Designing a nanobody against a Chitinibacteraceae ferredoxin

This site asks a binder to cover nonpolar side chains while accommodating the charges around them. Its strands present valine, leucine, phenylalanine and tyrosine alongside an arginine, and the adjoining loops are rich in proline and glutamate. The target is a ferredoxin from Chitinibacteraceae, or possibly one domain of it, and the binder is a nanobody. Every structure and outcome here is a model's prediction, untested by experiment.

Target sequence: MPAVTFVSEKLTSPLTVHGEPGQRLIEVVRDQVSAGTLPMSWRCGQGTCGACVVRLLHEGQPRPVHLSGIERNVLIRIGLMAPSAARDQPDSPELPRLACHVTLDRELFVYF

Starting nanobody: EVQLVESGGGLVQAGGSLRLSCVASGITSKLLSMAWYRQPPGNERDWVATIVLSKTKYADSVKGRFTVSRDNAKNTLYLQMNSLEPEDTATYYCWDHLRRIWGQGTLVTVSS

Co-folded model of the target and the binder:
Amino acid sequence: MPAVTFVSEKLTSPLTVHGEPGQRLIEVVRDQVSAGTLPMSWRCGQGTCGACVVRLLHEGQPRPVHLSGIERNVLIRIGLMAPSAARDQPDSPELPRLACHVTLDRELFVYF
Amino acid sequence: EVQLVESGGGLVQAGGSLRLSCVASGITSKLLSMAWYRQPPGNERDWVATIVLSKTKYADSVKGRFTVSRDNAKNTLYLQMNSLEPEDTATYYCWDHLRRIWGQGTLVTVSS
Repeated sequence: MPAVTFVSEKLTSPLTVHGEPGQRLIEVVRDQVSAGTLPMSWRCGQGTCGACVVRLLHEGQPRPVHLSGIERNVLIRIGLMAPSAARDQPDSPELPRLACHVTLDRELFVYF
Repeated sequence: EVQLVESGGGLVQAGGSLRLSCVASGITSKLLSMAWYRQPPGNERDWVATIVLSKTKYADSVKGRFTVSRDNAKNTLYLQMNSLEPEDTATYYCWDHLRRIWGQGTLVTVSS
């Protein structure tokens, strides 16, 4: 079961929970926000509102990221990605992601 | 204002060792999630090593030769580089995942 560790200045200490392979990150976020353990904003859960911006660090070696057209367009709309940005992105530590467009498959550190 | 300053770079012969330091100033909390990256001349910035909480990870190209460590009492991140090879020649940068800031870089040149 992939471990998900949330790290933020809004947290007294990092929060680690376990998700299921294939689960979307936003589902984990929603559960922890409902439980009162995660002070993170989200609204639609459908990948269109841009309220769930995170940055990721995966276990293992860096892997190129392929953004969906929807994720890319939302990131452009909210000003976090250039209008000319490609959907194929390097695994950069600065790459913003939407939690609703992230699927769990490996240990993951989430920065918000 | 948080700043990261790397030091310890220089010219070293193949097979030699160097220890890089990255001192954080202006921080109000511990260095929880940090990384080293390097940019070889004329190339993109590549991941080298990460230290998150108590876990460490290394790029395959440096595993067994480089060691990342941290001294929170001194707000300092270290990279011990052993058995250096000419392909290790690069400007080395530290990165703070939480605060999303880079250091200025320190040049390491490994001669054959």

Residues are numbered sequentially along each chain, without an antibody numbering scheme. Each variant carries one mutation in the nanobody and is compared with the reference, meaning the best design so far, which is initially the starting sequence.

1. What happens when Arg100, in CDR3, is changed to Ile? Computed binding goes up. The arginine lay against the target's Arg55, bringing positive charges together. Isoleucine keeps that contact without the charge, so relief of repulsion is a likely explanation. Hydrogen bonds also appear from the binder's Ser29 to the target's Glu9, and from the backbone of the binder's His97 to Arg55. This variant becomes the reference.

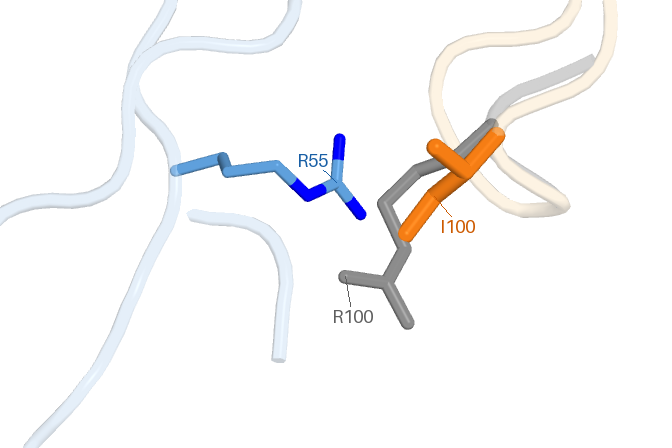
Arg100 to Ile beside the target's Arg55, with the old side chain gray, the new one orange and target residues blue. The close-ups each come from a single predicted structure, whose polar contacts are dashed; the text follows the consensus of the predictions, so the two can differ.

2. How does the mutation Leu53 to Gly, in CDR2, fare? Predicted binding is weaker. Leucine rested on the target's Pro14 and Phe109, while glycine, having no side chain, makes no lasting contact. The binder picks up some packing elsewhere but loses hydrogen bonds from its Ser29 and Tyr58. Uncovering a nonpolar patch probably accounts for the decline, and Leu53 stays.

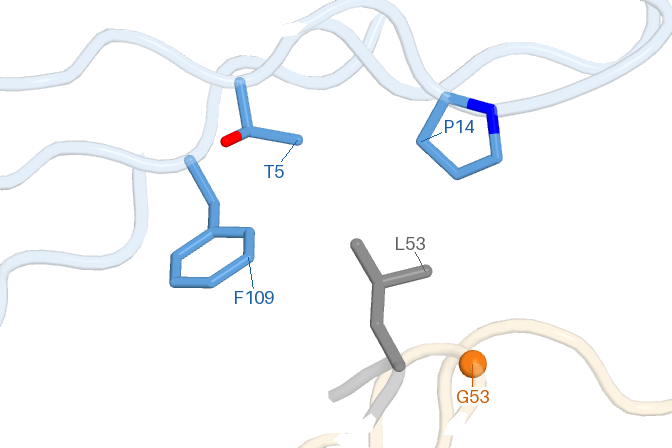
Leu53 to Gly, with the target's Thr5, Pro14 and Phe109.

3. What is the effect of Leu98 to Met, in CDR3? Computed binding is essentially unchanged. Leucine touches the target's Val7 and Ser8, and methionine covers the same residues while also reaching Glu9. The side chains are similar in volume and both nonpolar, which may make them interchangeable here. The reference keeps leucine.

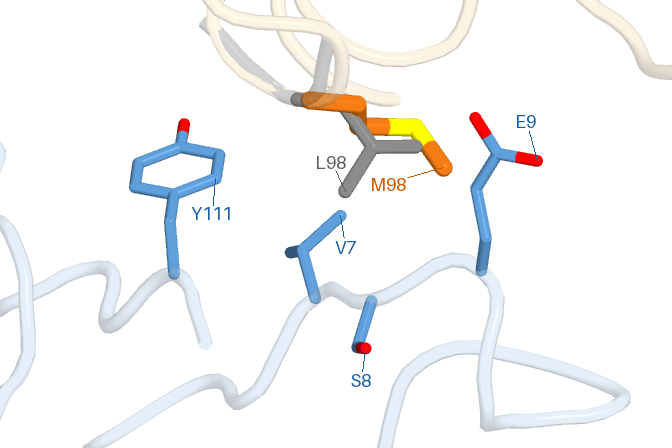
Leu98 to Met, with the target's Val7, Ser8, Glu9 and Tyr111.

4. Suppose CDR3 is mutated from Ile100 to Lys: what follows? The mutation is computed to be strongly unfavorable. Lysine still lies against the target's Arg55, but it restores the like-charge pairing of the starting design. The binder also loses contacts from its Tyr37 to the target's Pro93 and from its Asp60 to the target's Gln61, although CDR3 gains others. Both arginine and lysine trail isoleucine, which supports repulsion as the cause. Ile100 is retained.

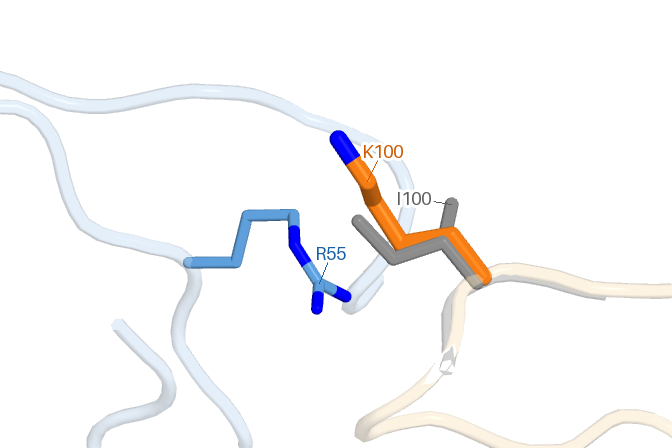
Ile100 to Lys beside the target's Arg55.

5. What does Leu98 to Phe do in CDR3? Predicted binding is much weaker. Leucine sat against the target's Val7 and Ser8, but with phenylalanine the model cannot place the binder reliably, so no new contacts can be read. A rigid ring may not fit where leucine and methionine do. The reference stands.

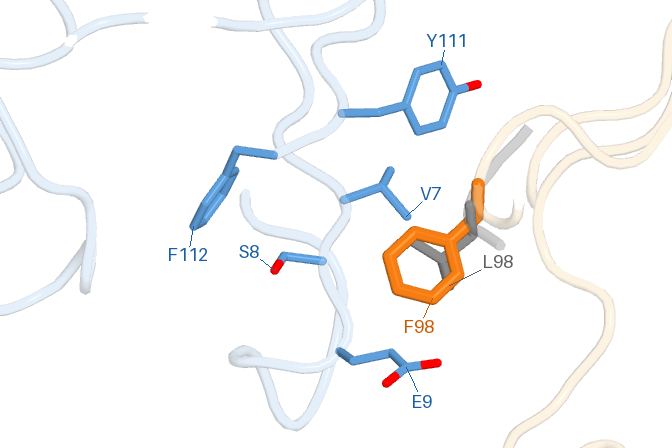
Leu98 to Phe, with the target's Val7, Ser8, Glu9, Tyr111 and Phe112.

6. In CDR1, what comes of Ser33 to Trp? Computed binding drops sharply. The serine fits against the target's Tyr111 and forms a hydrogen bond with it. Tryptophan removes the hydroxyl and adds considerable bulk, and the variant has no dependable binding arrangement. Either change could be responsible. Serine remains.

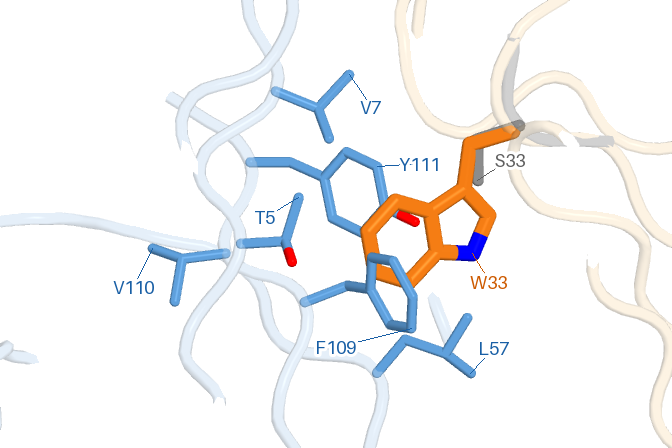
Ser33 to Trp, laid onto the earlier design's pose, with the target's Thr5, Val7, Leu57, Phe109, Val110 and Tyr111.

7. How does the design respond to Trp95 to Leu, in CDR3? The mutation is computed to be favorable. Tryptophan lay on the target's Pro93 and Glu94, whereas leucine has no persistent contact with the target. The binder's His97 and Ile100 now meet Pro93, and its Val52 meets the target's Leu57, while contacts from its Ser29, Tyr37 and Lys57 are lost. The smaller residue may let its neighbors settle against the target, though the contacts alone do not establish this. Leu95 joins Ile100 in the new reference.

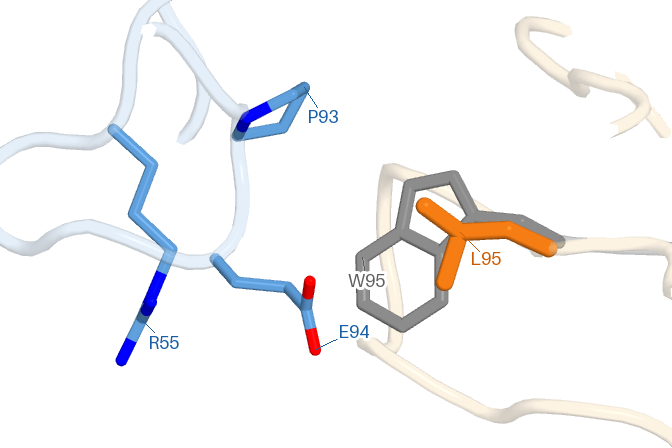
Trp95 to Leu, with the target's Arg55, Pro93 and Glu94.

8. With Leu95 in place, what is the result of Leu98 to Phe? Computed binding goes down steeply. This time the complex can be inspected: leucine touches the target's Val7, Ser8 and Glu9, while phenylalanine keeps Val7 and Ser8 but loses Glu9. That small difference hardly explains so large a fall, though the same result in two backgrounds suggests that the ring's shape is a poor match. Leucine is kept.

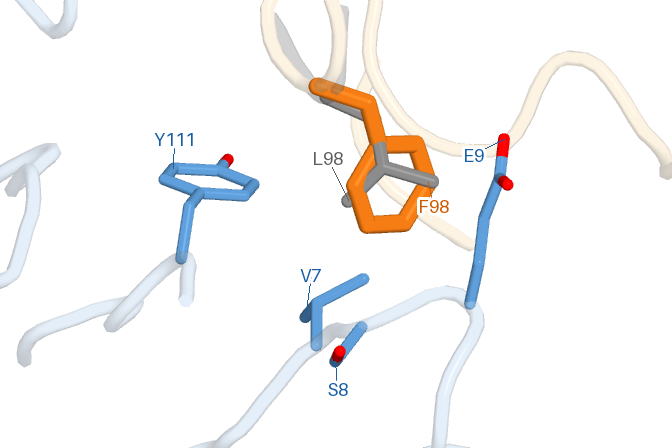
Leu98 to Phe in the Leu95 background, with the target's Val7, Ser8, Glu9 and Tyr111.

9. And what of Leu98 to Met in this background? Predicted binding stays about level. Methionine preserves the contacts with the target's Val7, Ser8 and Glu9 and extends to Tyr111. Its flexible chain presumably adapts to the space that leucine fills, but the added reach brings no evident benefit. The reference does not change.

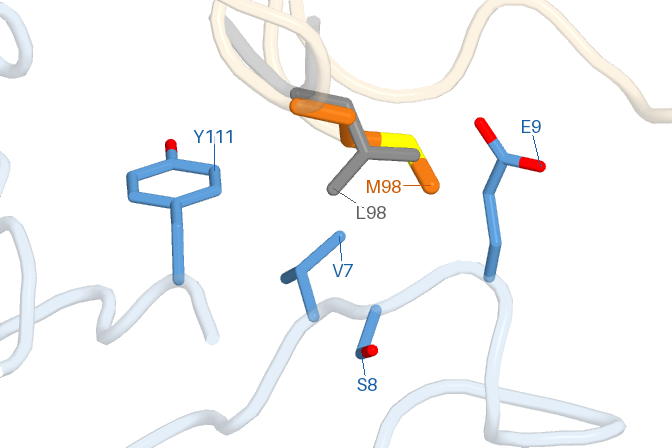
Leu98 to Met in the Leu95 background, with the target's Val7, Ser8, Glu9 and Tyr111.

10. What happens with Lys57 to Gln, in CDR2? The mutation is computed to be roughly neutral. Lysine touches the target's Leu57 and hydrogen-bonds to the backbone of its His58 and Gly60. Glutamine keeps the bond to Gly60 and rests on the target's Glu59 instead of Leu57. The positive charge therefore seems dispensable. Lysine stays in the reference.

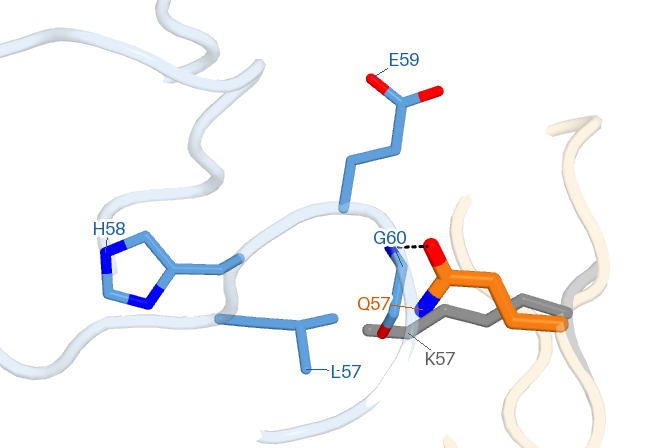
The binder's Lys57 to Gln, with the target's Leu57, His58, Glu59 and Gly60.

11. What is the outcome of Val52 to Trp, in CDR2? Predicted binding is far weaker. Both side chains contact the target's Leu57 and Phe109. With tryptophan, however, the binder's neighboring Leu53 comes off the target's Pro14, while its Thr50 gains a contact with Leu57. The large ring may prop the loop away from its earlier seat. Valine is retained.

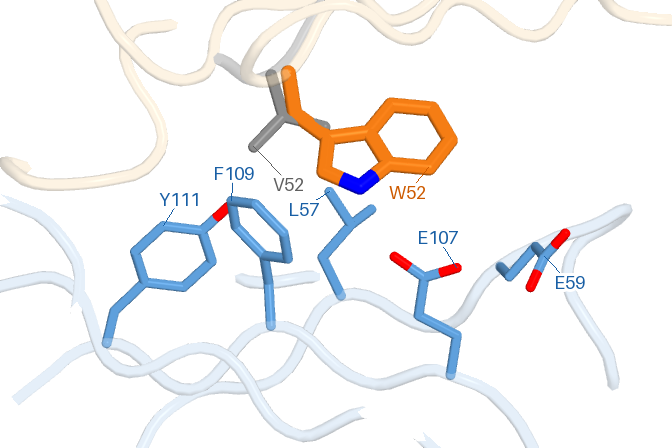
Val52 to Trp, with the target's Leu57, Glu59, Glu107, Phe109 and Tyr111.

12. How does Tyr58 to Glu, in CDR2, compare with the reference? Computed binding barely moves. Either residue hydrogen-bonds to the target's Gln61 through its backbone, and the variant adds a backbone bond from the binder's Asp60 to Gln61. Because the main chain supplies the contact, even a very different side chain can apparently serve. The mutation is not carried forward.

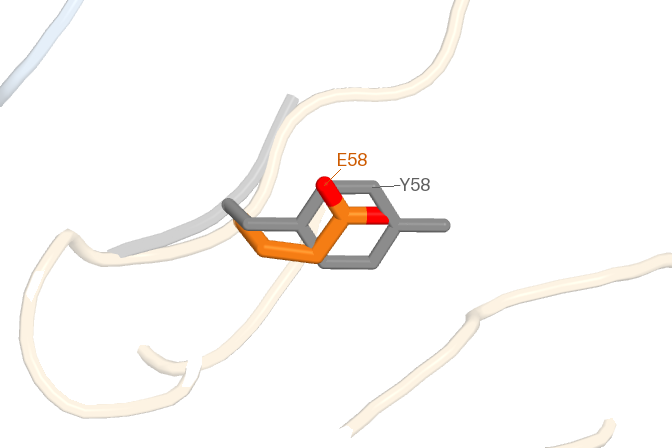
Tyr58 to Glu, with no target residue close enough to be drawn.

13. What follows from Ser33 to Pro, in CDR1? The mutation is computed to be highly unfavorable. Serine's hydrogen bond and close fit with the target's Tyr111 give way to a complex too uncertain to interpret. Proline is much smaller than tryptophan, so bulk is unlikely to be the whole story at this position. It lacks the hydroxyl and also constrains the backbone. The reference keeps Ser33.

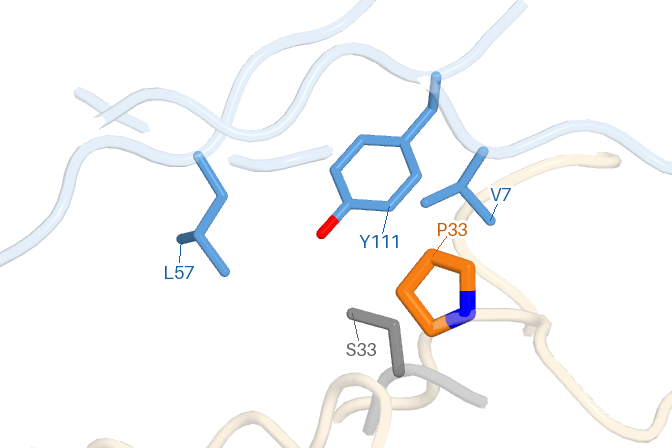
Ser33 to Pro, with the target's Val7, Leu57 and Tyr111.

14. What does Val52 to Leu do in CDR2? Computed binding falls a long way. Valine sits on the target's Leu57 and Phe109, while leucine keeps Phe109 but trades Leu57 for Val7. Nearby, the binder's Lys57 and Tyr58 lose their hydrogen bonds to the target's Gly60 and Gln61, respectively. Taken with the tryptophan result, this suggests that even one extra carbon can unsettle the loop. Val52 stays.

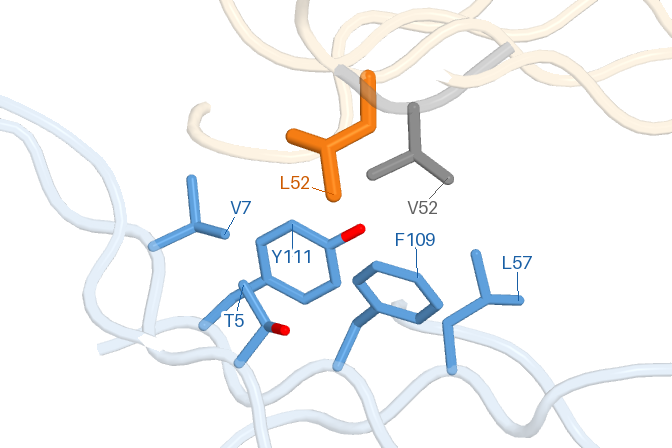
Val52 to Leu, with the target's Thr5, Val7, Leu57, Phe109 and Tyr111.

15. How does Lys57 to Trp, in CDR2, turn out? Predicted binding is stronger. Lysine's contact with the target's Leu57 and its hydrogen bonds to the backbone of His58 and Gly60 are replaced by a broad ring lying across the target's Glu59, Gly60 and Phe109. The binder's Val52 loses Leu57, and its Tyr58 loses the bond to the target's Gln61. Since glutamine also removed the charge and made little difference, the gain probably comes from the surface that the ring covers. The reference now carries Trp57, Leu95 and Ile100.

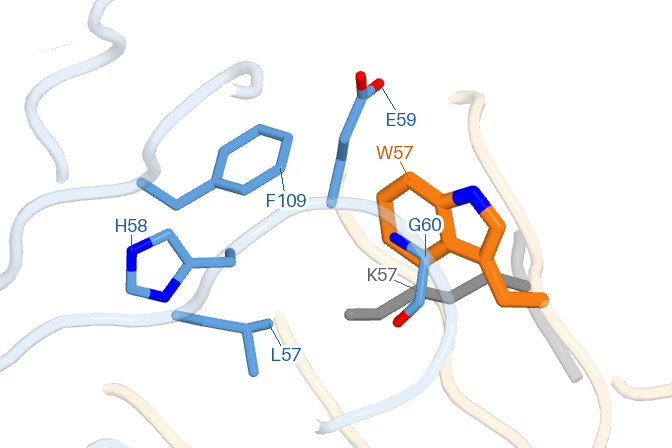
The binder's Lys57 to Trp, with the target's Leu57, His58, Glu59, Gly60 and Phe109.

16. What is the effect of Ser33 to Arg, in CDR1? Computed binding goes down drastically. Where serine nestled against the target's Tyr111 and bonded to it, arginine yields no trustworthy placement of the binder. Arginine can donate hydrogen bonds, but its long, charged side chain presumably cannot reproduce serine's short-range geometry. The reference is unchanged.

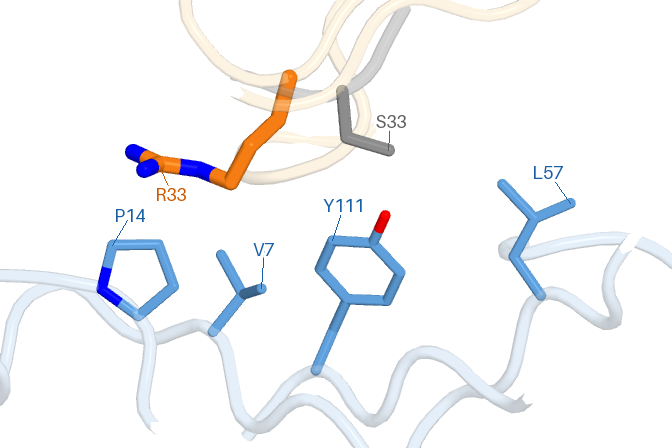
Ser33 to Arg, with the target's Val7, Pro14, Leu57 and Tyr111.

17. What comes of Leu53 to Ile, in CDR2? Predicted binding is much the same. Both isomers rest on the target's Pro14. Set beside the glycine result, this suggests that the position needs nonpolar bulk but is relaxed about where the chain branches. Leucine remains.

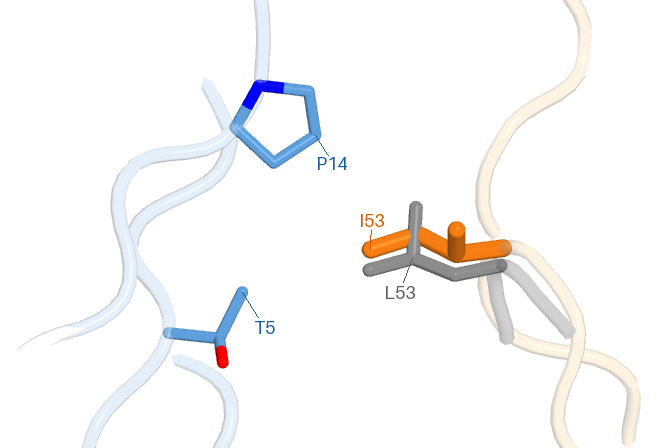
Leu53 to Ile, with the target's Thr5 and Pro14.

18. How does the design respond to Ser33 to Ala, in CDR1? Predicted binding is much weaker. Alanine still touches the target's Tyr111 but cannot make serine's hydrogen bond. New hydrogen bonds from the binder's Ser29, Trp57 and Tyr58 do not compensate. Alanine removes the hydroxyl without adding bulk, making this the clearest evidence that the hydroxyl matters, and all the replacements tried here lack it. Ser33 is kept.

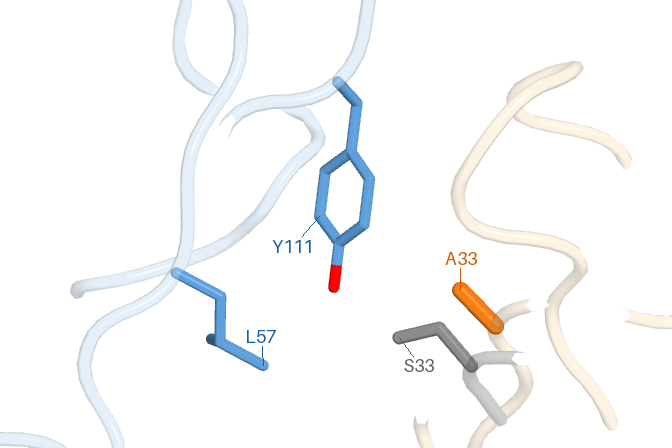
Ser33 to Ala, with the target's Leu57 and Tyr111.

The best design overall is the variant from step 15, which combines Arg100 to Ile, Trp95 to Leu and Lys57 to Trp. Its predicted binding is far stronger than that of the starting nanobody, and its interface is modelled with confidence.

Final nanobody: EVQLVESGGGLVQAGGSLRLSCVASGITSKLLSMAWYRQPPGNERDWVATIVLSKTWYADSVKGRFTVSRDNAKNTLYLQMNSLEPEDTATYYCLDHLRIIWGQGTLVTVSS

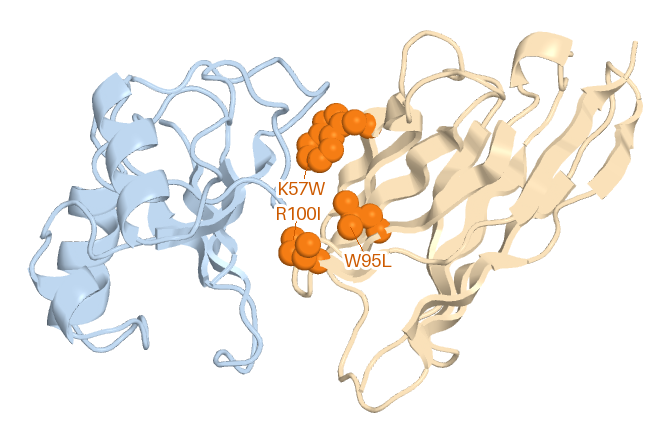
The whole final complex, with the target pale blue, the binder pale orange and the side chains that differ from the start as orange spheres.

The predictions favor a binder that keeps serine at position 33, hydrogen-bonded to the target's Tyr111, and surrounds it with nonpolar side chains of suitable size. These are a compact valine at 52 against the target's Phe109, leucine or isoleucine at 53 on its Pro14, and leucine or methionine at 98 on its Val7 and Ser8. They also favor a broad aromatic ring at binder position 57, an uncharged isoleucine at 100 beside the target's Arg55, and leucine over tryptophan at 95. The side chain at binder position 58 appears to matter little.

The final model also has salt bridges from the binder's Lys55 and Arg99 to the target's Glu107 and Glu9, respectively. The binder's Leu32 meets the target's Val7, its Trp47 meets Gln61 and Pro62, its His97 meets Pro93 and Tyr111, and its Trp102 meets Glu94, though no variant tests these positions. What the predictions disfavor in the binder is a positive charge at 100, extra bulk at 52, glycine at 53, phenylalanine at 98 and loss of the hydroxyl at 33.